# Review of a minibinder against a PTS EIIB type-2 domain-containing protein

The starting design is a helical minibinder of 66 residues that rests its first and third helices against the target, a PTS EIIB type-2 domain-containing protein. All structures and outcomes here are computed, and none has been confirmed by experiment.

Target sequence: MRVLVSCANGSGTSLMMMRTAQKALEGLGFEITNIHHCSISEGKNTARNYDVVYTPTTFTDMFKDAAARGVEVIGIKNPMSAKEIAEATEKSSLPERFLNK

Starting design: SAAVERYYRMFLDFARWVARHYGRELVREFERRLRELHRGGDLAAMRALFERQFDRVEAIQEADEN

A model of the two together, with the target as the first chain:
Amino acid sequence: MRVLVSCANGSGTSLMMMRTAQKALEGLGFEITNIHHCSISEGKNTARNYDVVYTPTTFTDMFKDAAARGVEVIGIKNPMSAKEIAEATEKSSLPERFLNK
Amino acid sequence: SAAVERYYRMFLDFARWVARHYGRELVREFERRLRELHRGGDLAAMRALFERQFDRVEAIQEADEN
Repeated sequence: MRVLVSCANGSGTSLMMMRTAQKALEGLGFEITNIHHCSISEGKNTARNYDVVYTPTTFTDMFKDAAARGVEVIGIKNPMSAKEIAEATEKSSLPERFLNK
Repeated sequence: SAAVERYYRMFLDFARWVARHYGRELVREFERRLRELHRGGDLAAMRALFERQFDRVEAIQEADEN
């Protein structure tokens, strides 16, 4: 599974959310083949190359084009909450797509 | 070096976010030590410092959720 994490205020917040997302996704049993963190500007241009984008809830609309192409876009309120990321991921299409046995 | 400056800015962004959501006292010592390591150009120590602070903040978040 290819993972993008994208936040507004540069790489610091996206780094934090990426670390949290990695913990949550590994705990759910996903195989992460690529993980990247970046600004919203870079994320808008590269999101189509990923299976999922994690971003603050305030920025999910920035990824509408990627969502239309089948990229899962997940809004997160607290980038330090592995519980929130895990719960949001479980409600998405990702378990069926990547954990189906 | 460019890598030292880039990581310094990322770790400051992290500290500012933590101060806003958990309180400035949680990151006061982190910011002080980060500035010292930045002046010395010690990227490896800056990253190690970040990793310890991240784990501390994450533990507080988990405790608040339980």

On the binder's first helix, Met10 and Asp13 meet target Ser11 and Gly12, Phe14 touches target Met16, and Trp17 spans target Met16, Pro79 and Met80. On the third helix, Phe50, Phe54 and Val57 extend this nonpolar face across target Leu15, Met16 and Met80. Around it, binder Glu51 pairs with target Arg19, and Glu58 and Glu62 with target Lys23, while Gln61 and Glu65 hydrogen-bond to the target's loop at Asn78 and Ser81.

## Round 1: asparagine in place of Tyr22

Asparagine in place of Tyr22 is predicted to come out behind the starting design. The first-helix tyrosine grazes target Asn78 and Met80, whereas the shorter asparagine makes no lasting contact. Binder Gln61 and Glu65 also lose target Ser81. Tyr22 stays.

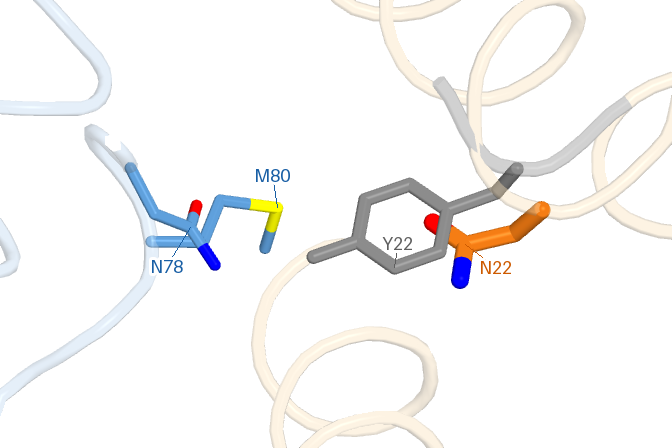
Asparagine (orange) in place of Tyr22 (gray), with target Asn78 and Met80 (blue). In every panel, a dashed line is a polar contact in that particular model; the text counts only contacts that most of the models share.

## Round 2: aspartate in place of Glu51, threonine in place of Glu65

With aspartate at 51 and threonine at 65, the modelled interaction is undermined. No reliable pose emerges, but these shorter third-helix side chains may fall short of target Arg19 and Ser81. Both are dropped.

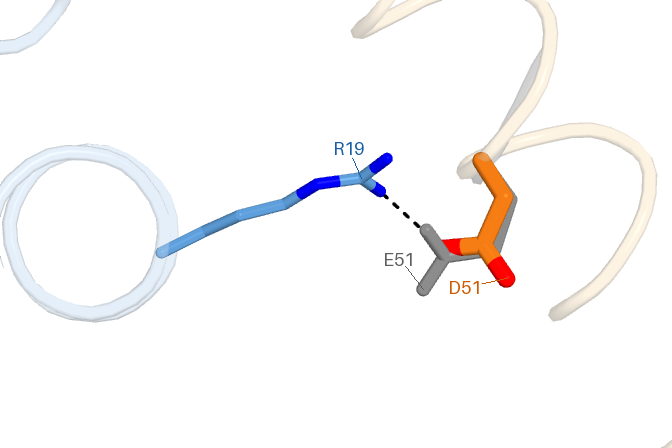
Aspartate in place of Glu51, with target Arg19.

## Round 3: isoleucine in place of Met10

Following the mutation to isoleucine at 10, the complex is predicted to be about equally stable. Isoleucine keeps the contact with target Ser11 and adds Leu15 to no evident benefit, so Met10 stays.

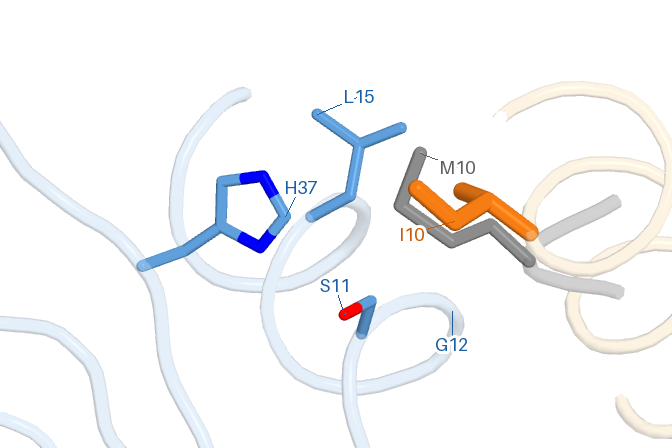
Isoleucine in place of Met10, with target Ser11, Gly12, Leu15 and His37.

## Round 4: glutamine in place of Gly40, histidine in place of Phe54

Glutamine at 40 with histidine at 54 is predicted to come out far ahead, and this becomes the best design so far. Histidine preserves the phenylalanine's packing against target Met16, Arg19 and Met80, while its polar ring adds hydrogen bonds to target Thr20 and the Met16 backbone. Binder Asp55 replaces Glu62 in a salt bridge with target Lys23.

Position 40, on the second helix, has no lasting target contact before or after. Histidine is therefore the likelier cause, although neither mutation is tried alone.

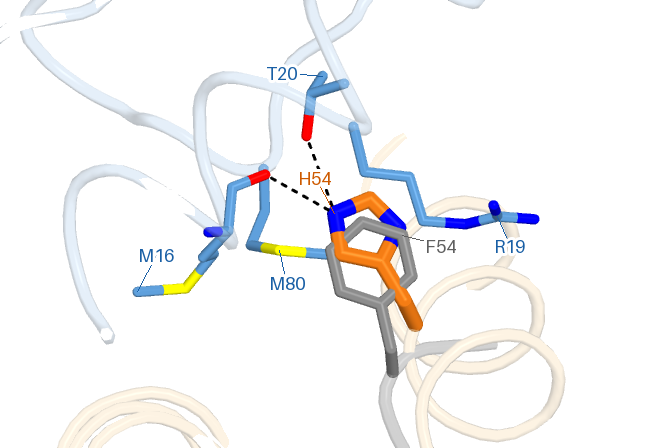
Histidine in place of Phe54, with target Met16, Arg19, Thr20 and Met80.

## Round 5: isoleucine in place of Met10, alongside His54

With isoleucine at 10 in this new background, the predicted interaction is weakened. Met10 now reaches target Ser11, Gly12, Leu15 and His37, while isoleucine touches only Ser11 and Leu15. The long, flexible methionine apparently has more to lose than in round 3, and it stays.

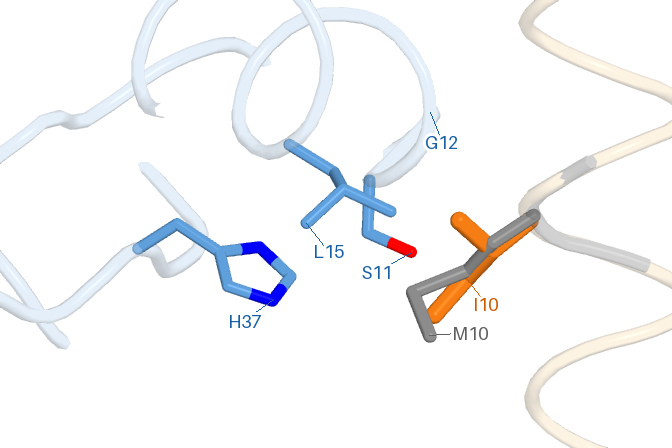
Isoleucine in place of Met10, with target Ser11, Gly12, Leu15 and His37.

## Round 6: phenylalanine in place of His54, methionine in place of Glu58

With phenylalanine back at 54 and methionine at 58, the modelled complex is about as stable as before. The histidine's hydrogen bonds and the glutamate's salt bridge disappear, but both new side chains lie against target Thr20, Lys23 and Met80. Binder Asp13 also gains hydrogen bonds to the backbone of target Gly12 and Thr13. Gains and losses plausibly cancel, and neither mutation is kept.

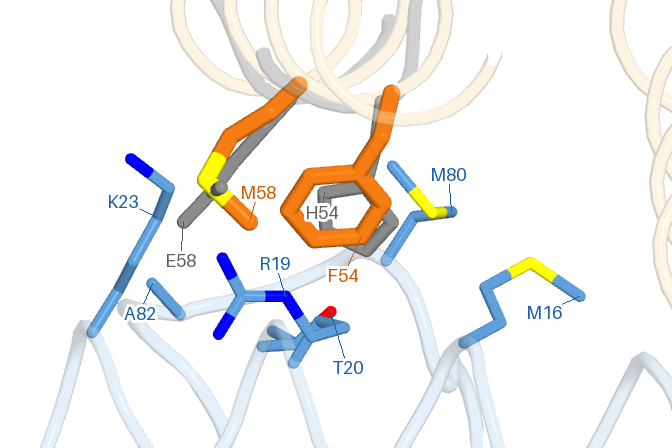
Phenylalanine in place of His54 and methionine in place of Glu58, with target Met16, Arg19, Thr20, Lys23 and Met80.

## Round 7: tryptophan in place of Glu58, phenylalanine in place of Gln61

Tryptophan at 58 with phenylalanine at 61 is expected to fall far behind the best design so far. The binder cannot be placed reliably. The bulky rings may crowd the interface, and they cannot reproduce the polar links to target Lys23 and Asn78.

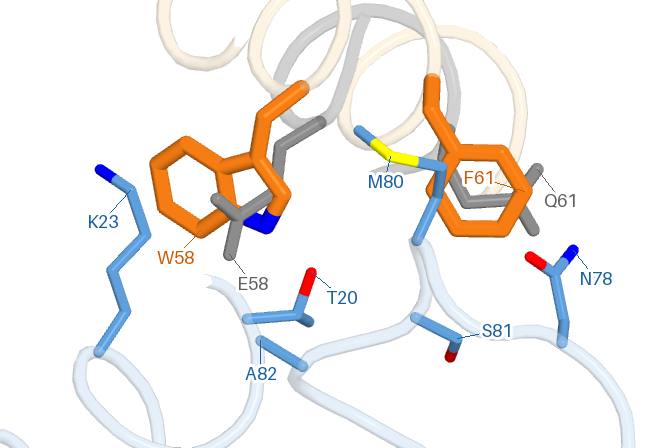
Tryptophan in place of Glu58 and phenylalanine in place of Gln61, with target Thr20, Lys23, Asn78, Met80 and Ser81.

## Round 8: isoleucine in place of Asp13, arginine in place of His54

With isoleucine at 13 and arginine at 54, the computed interaction is severely undermined, leaving the pose uncertain. Asp13 only brushes target Gly12, so suspicion falls on placing a long, positive side chain beside target Arg19. Neither mutation is kept.

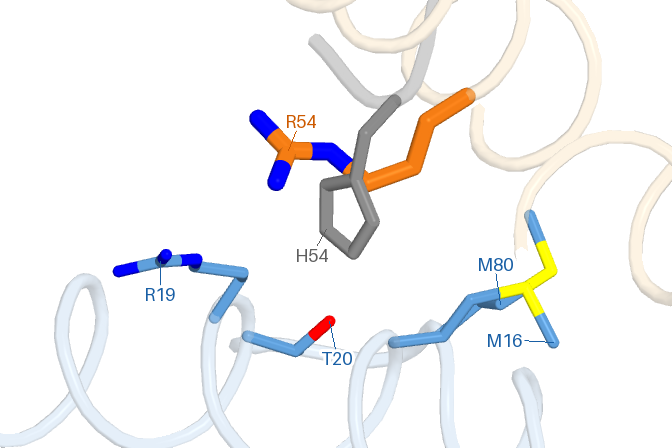
Arginine in place of His54, with target Met16, Arg19, Thr20 and Met80.

## Round 9: leucine in place of Met10, isoleucine in place of Trp17

Following mutation to leucine at 10 and isoleucine at 17, the complex is predicted to be far less stable. There is no dependable structure to inspect, but isoleucine probably cannot cover target Met16, Pro79 and Met80 as the broad indole does. Both are discarded.

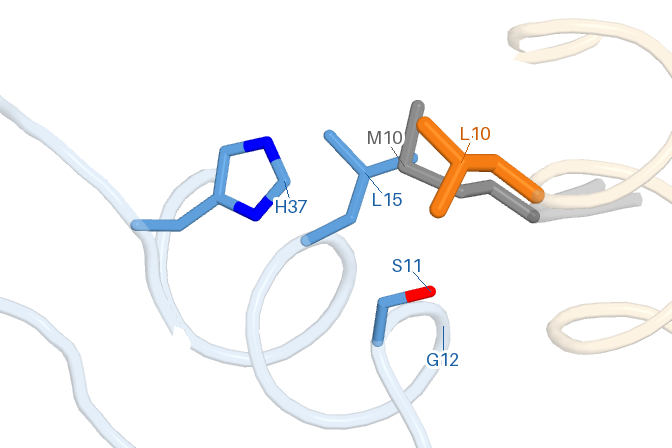
Leucine in place of Met10, with target Ser11, Gly12, Leu15 and His37.

## Round 10: valine in place of His54, histidine in place of Glu65

Valine at 54 with histidine at 65 is predicted to trail the best design so far by a wide margin, with no settled pose. Valine's side chain cannot hydrogen-bond to target Thr20, and losing the glutamate's bond to target Ser81 may add to the cost.

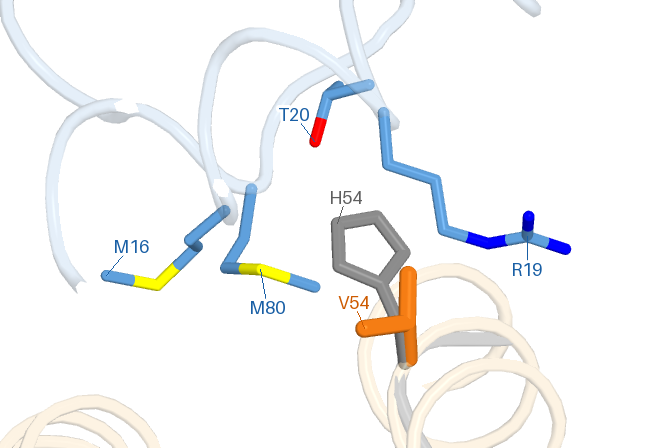
Valine in place of His54, laid onto the earlier design's pose, with target Met16, Arg19, Thr20 and Met80.

## Round 11: aspartate in place of Glu58

Due to aspartate at 58, the modelled interaction is undermined. The salt bridge to target Lys23 survives, but the side chain, one carbon shorter, no longer lies against the lysine. Charge alone seems insufficient here, and Glu58 stays.

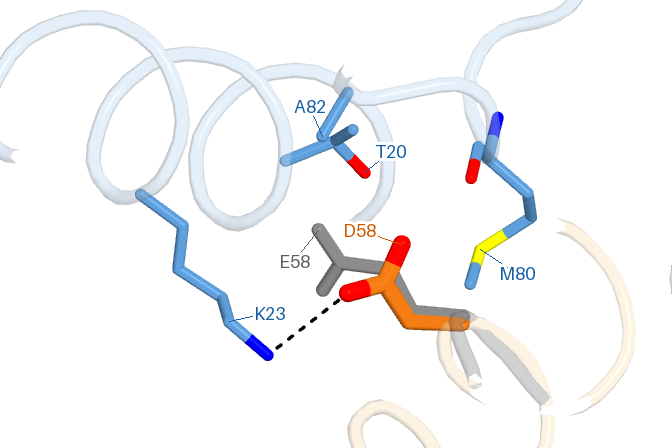
Aspartate in place of Glu58, with target Thr20, Lys23, Met80 and Ala82.

## Round 12: leucine in place of Trp17

With leucine at 17, the predicted complex is far less stable and has no reliable pose. Leucine is also nonpolar, which suggests that target Met16, Pro79 and Met80 need the size and flat shape of tryptophan. Trp17 stays.

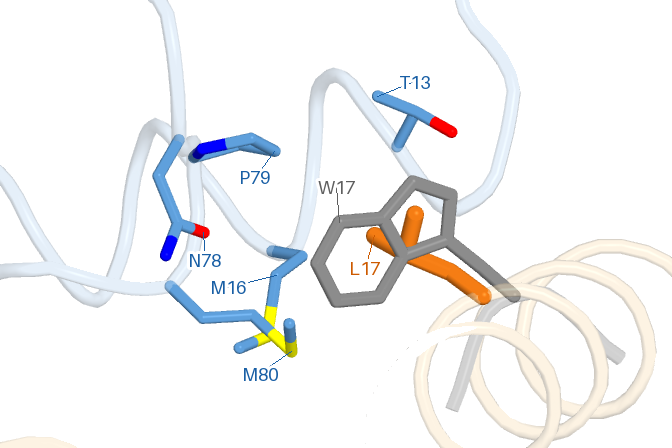
Leucine in place of Trp17, with target Met16, Pro79 and Met80.

## Round 13: methionine in place of Phe50

Methionine at 50 is expected to come out far behind the best design so far. The phenyl ring rests on target Leu15 and Arg19, while methionine holds neither. A rigid ring probably fills this space better than a flexible chain.

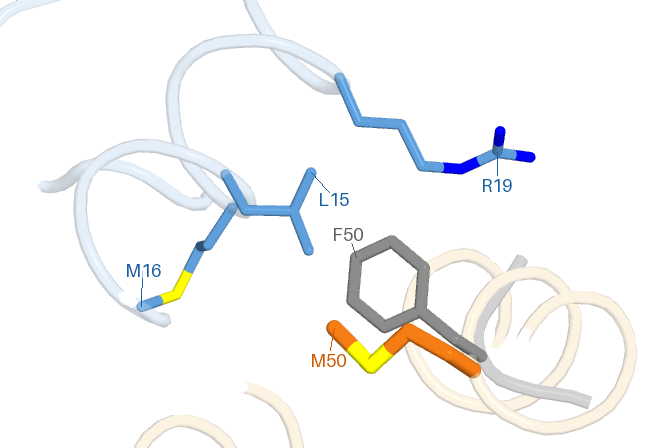
Methionine in place of Phe50, with target Leu15, Met16 and Arg19.

## Round 14: histidine in place of Trp17, valine in place of His54

With histidine at 17 and valine at 54, the computed interaction is greatly weakened, and both are dropped. No trustworthy pose results, but each mutation shrinks a side chain covering target Met16 and Met80, which may leave that patch poorly packed.

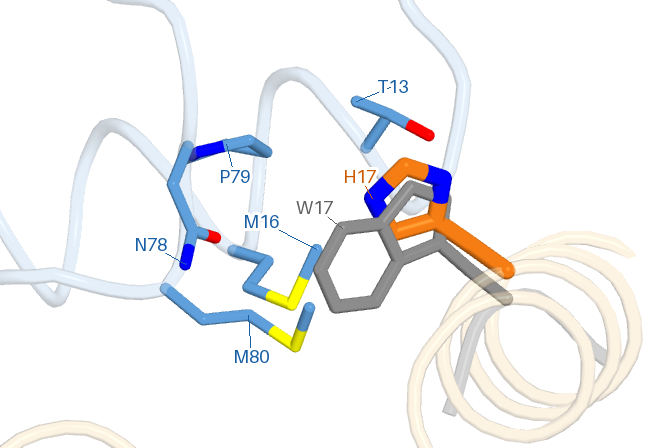
Histidine in place of Trp17, with target Met16, Pro79 and Met80.

## Round 15: leucine in place of Phe11

Following the mutation to leucine at 11, the complex is predicted to be more stable, making this the best design so far. Phe11 lies against target Leu15, which leucine only skims. On the same helix, binder Tyr7 gains contact with Leu15 as Met10 loses it. The smaller residue may let Tyr7 settle in, though the contacts do not clearly explain the gain.

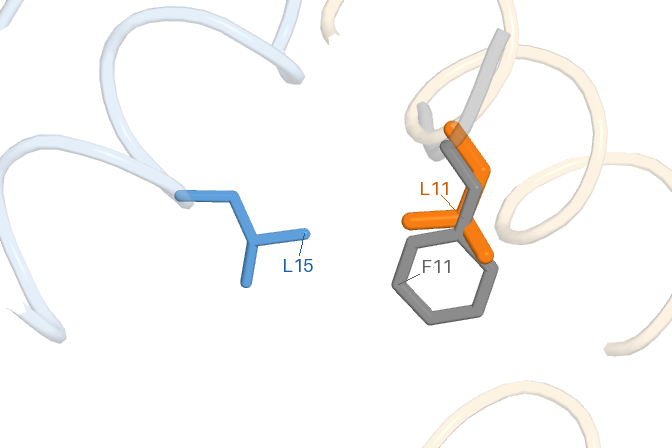
Leucine in place of Phe11, with target Leu15.

## Round 16: threonine in place of Tyr22

Threonine at 22 is predicted to fall far behind. By now Tyr22 hydrogen-bonds to target Asn78 and leans on Met80, and threonine does neither. Binder Glu58, Gln61 and Glu65 also lose packing. As in round 1, a short side chain seems unable to reach the target's loop, and Tyr22 stays.

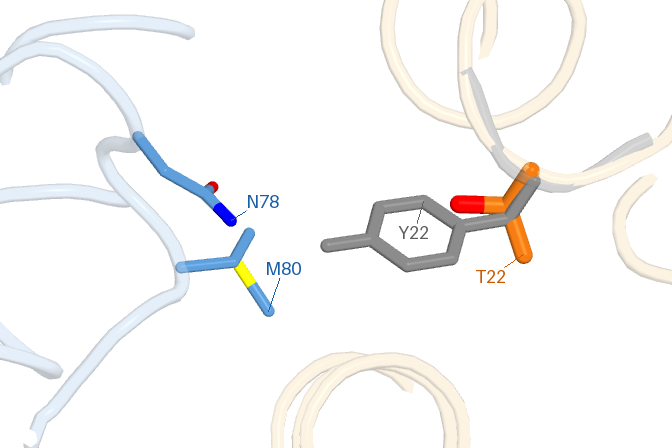
Threonine in place of Tyr22, with target Asn78 and Met80.

## Round 17: arginine in place of Val57, tyrosine in place of Glu65

With arginine at 57 and tyrosine at 65, the modelled interaction is severely undermined, and neither is kept. The pose is unreliable, but arginine may force a charge against target Met80, where valine sits, and tyrosine may forfeit the bond to target Ser81.

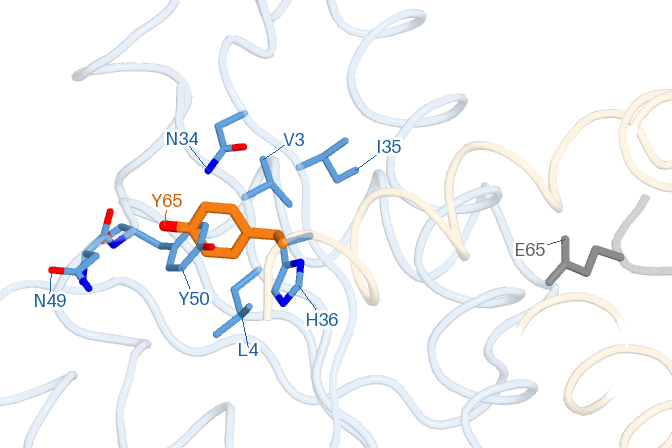
Tyrosine in place of Glu65, laid onto the earlier design's pose, with target Val3, Leu4, Asn34, Ile35, His36, Asn49 and Tyr50.

## Round 18: methionine in place of Glu58, arginine in place of Asp64

Following mutation to methionine at 58 and arginine at 64, the predicted complex is more stable, and both are kept. Methionine trades the salt bridge to target Lys23 for broader packing across Thr20, Lys23 and Met80. Binder Asp55 also loses its bridge to that lysine. Position 64 has no lasting target contact either way, so the added packing is the likelier explanation, though arginine may contribute.

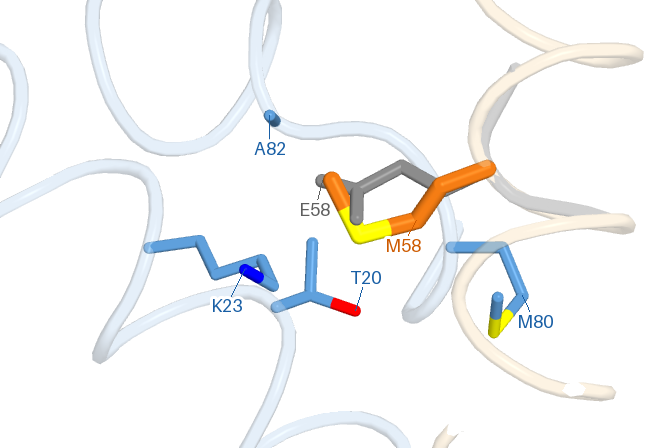
Methionine in place of Glu58, with target Thr20, Lys23, Met80 and Ala82.

## The final design and what the target wants

The best design overall comes from round 18. It carries Leu11, Gln40, His54, Met58 and Arg64, has a confidently modelled interface, and is predicted to bind far better than the start.

Final design: SAAVERYYRMLLDFARWVARHYGRELVREFERRLRELHRQGDLAAMRALFERQHDRVMAIQEAREN

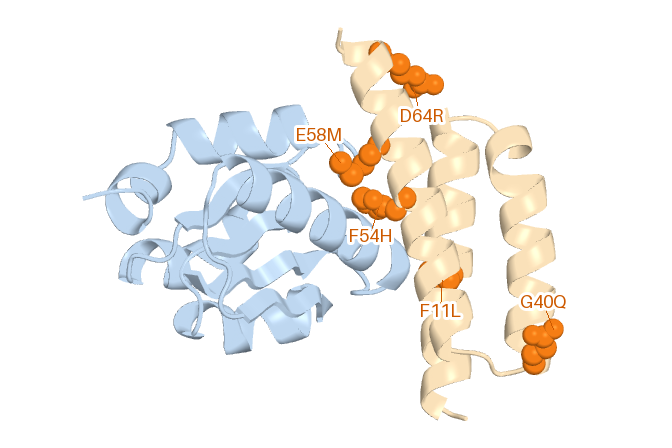
The final complex, with the target pale blue, the binder pale orange and side chains that differ from the start as orange spheres.

The predictions favor a binder that covers target Leu15, Met16 and Met80 with a broad aromatic at 17, a phenyl ring at 50 and probably a compact nonpolar residue at 57. They favor a ring at 54, with histidine adding hydrogen bonds, and leucine over phenylalanine at 11. Reach appears to matter for methionine at 10, tyrosine at 22 and position 58, where packing seems more valuable than charge. At the rim, the leading designs retain binder Glu51, Gln61 and Glu65 as polar partners for target Arg19, Asn78 and Ser81.

The predictions disfavor smaller side chains at 17 and 22, methionine at 50 and aspartate at 58. On the evidence of paired mutations only, they also disfavor valine or arginine at 54, arginine at 57, and aromatic rings at 58, 61 and 65.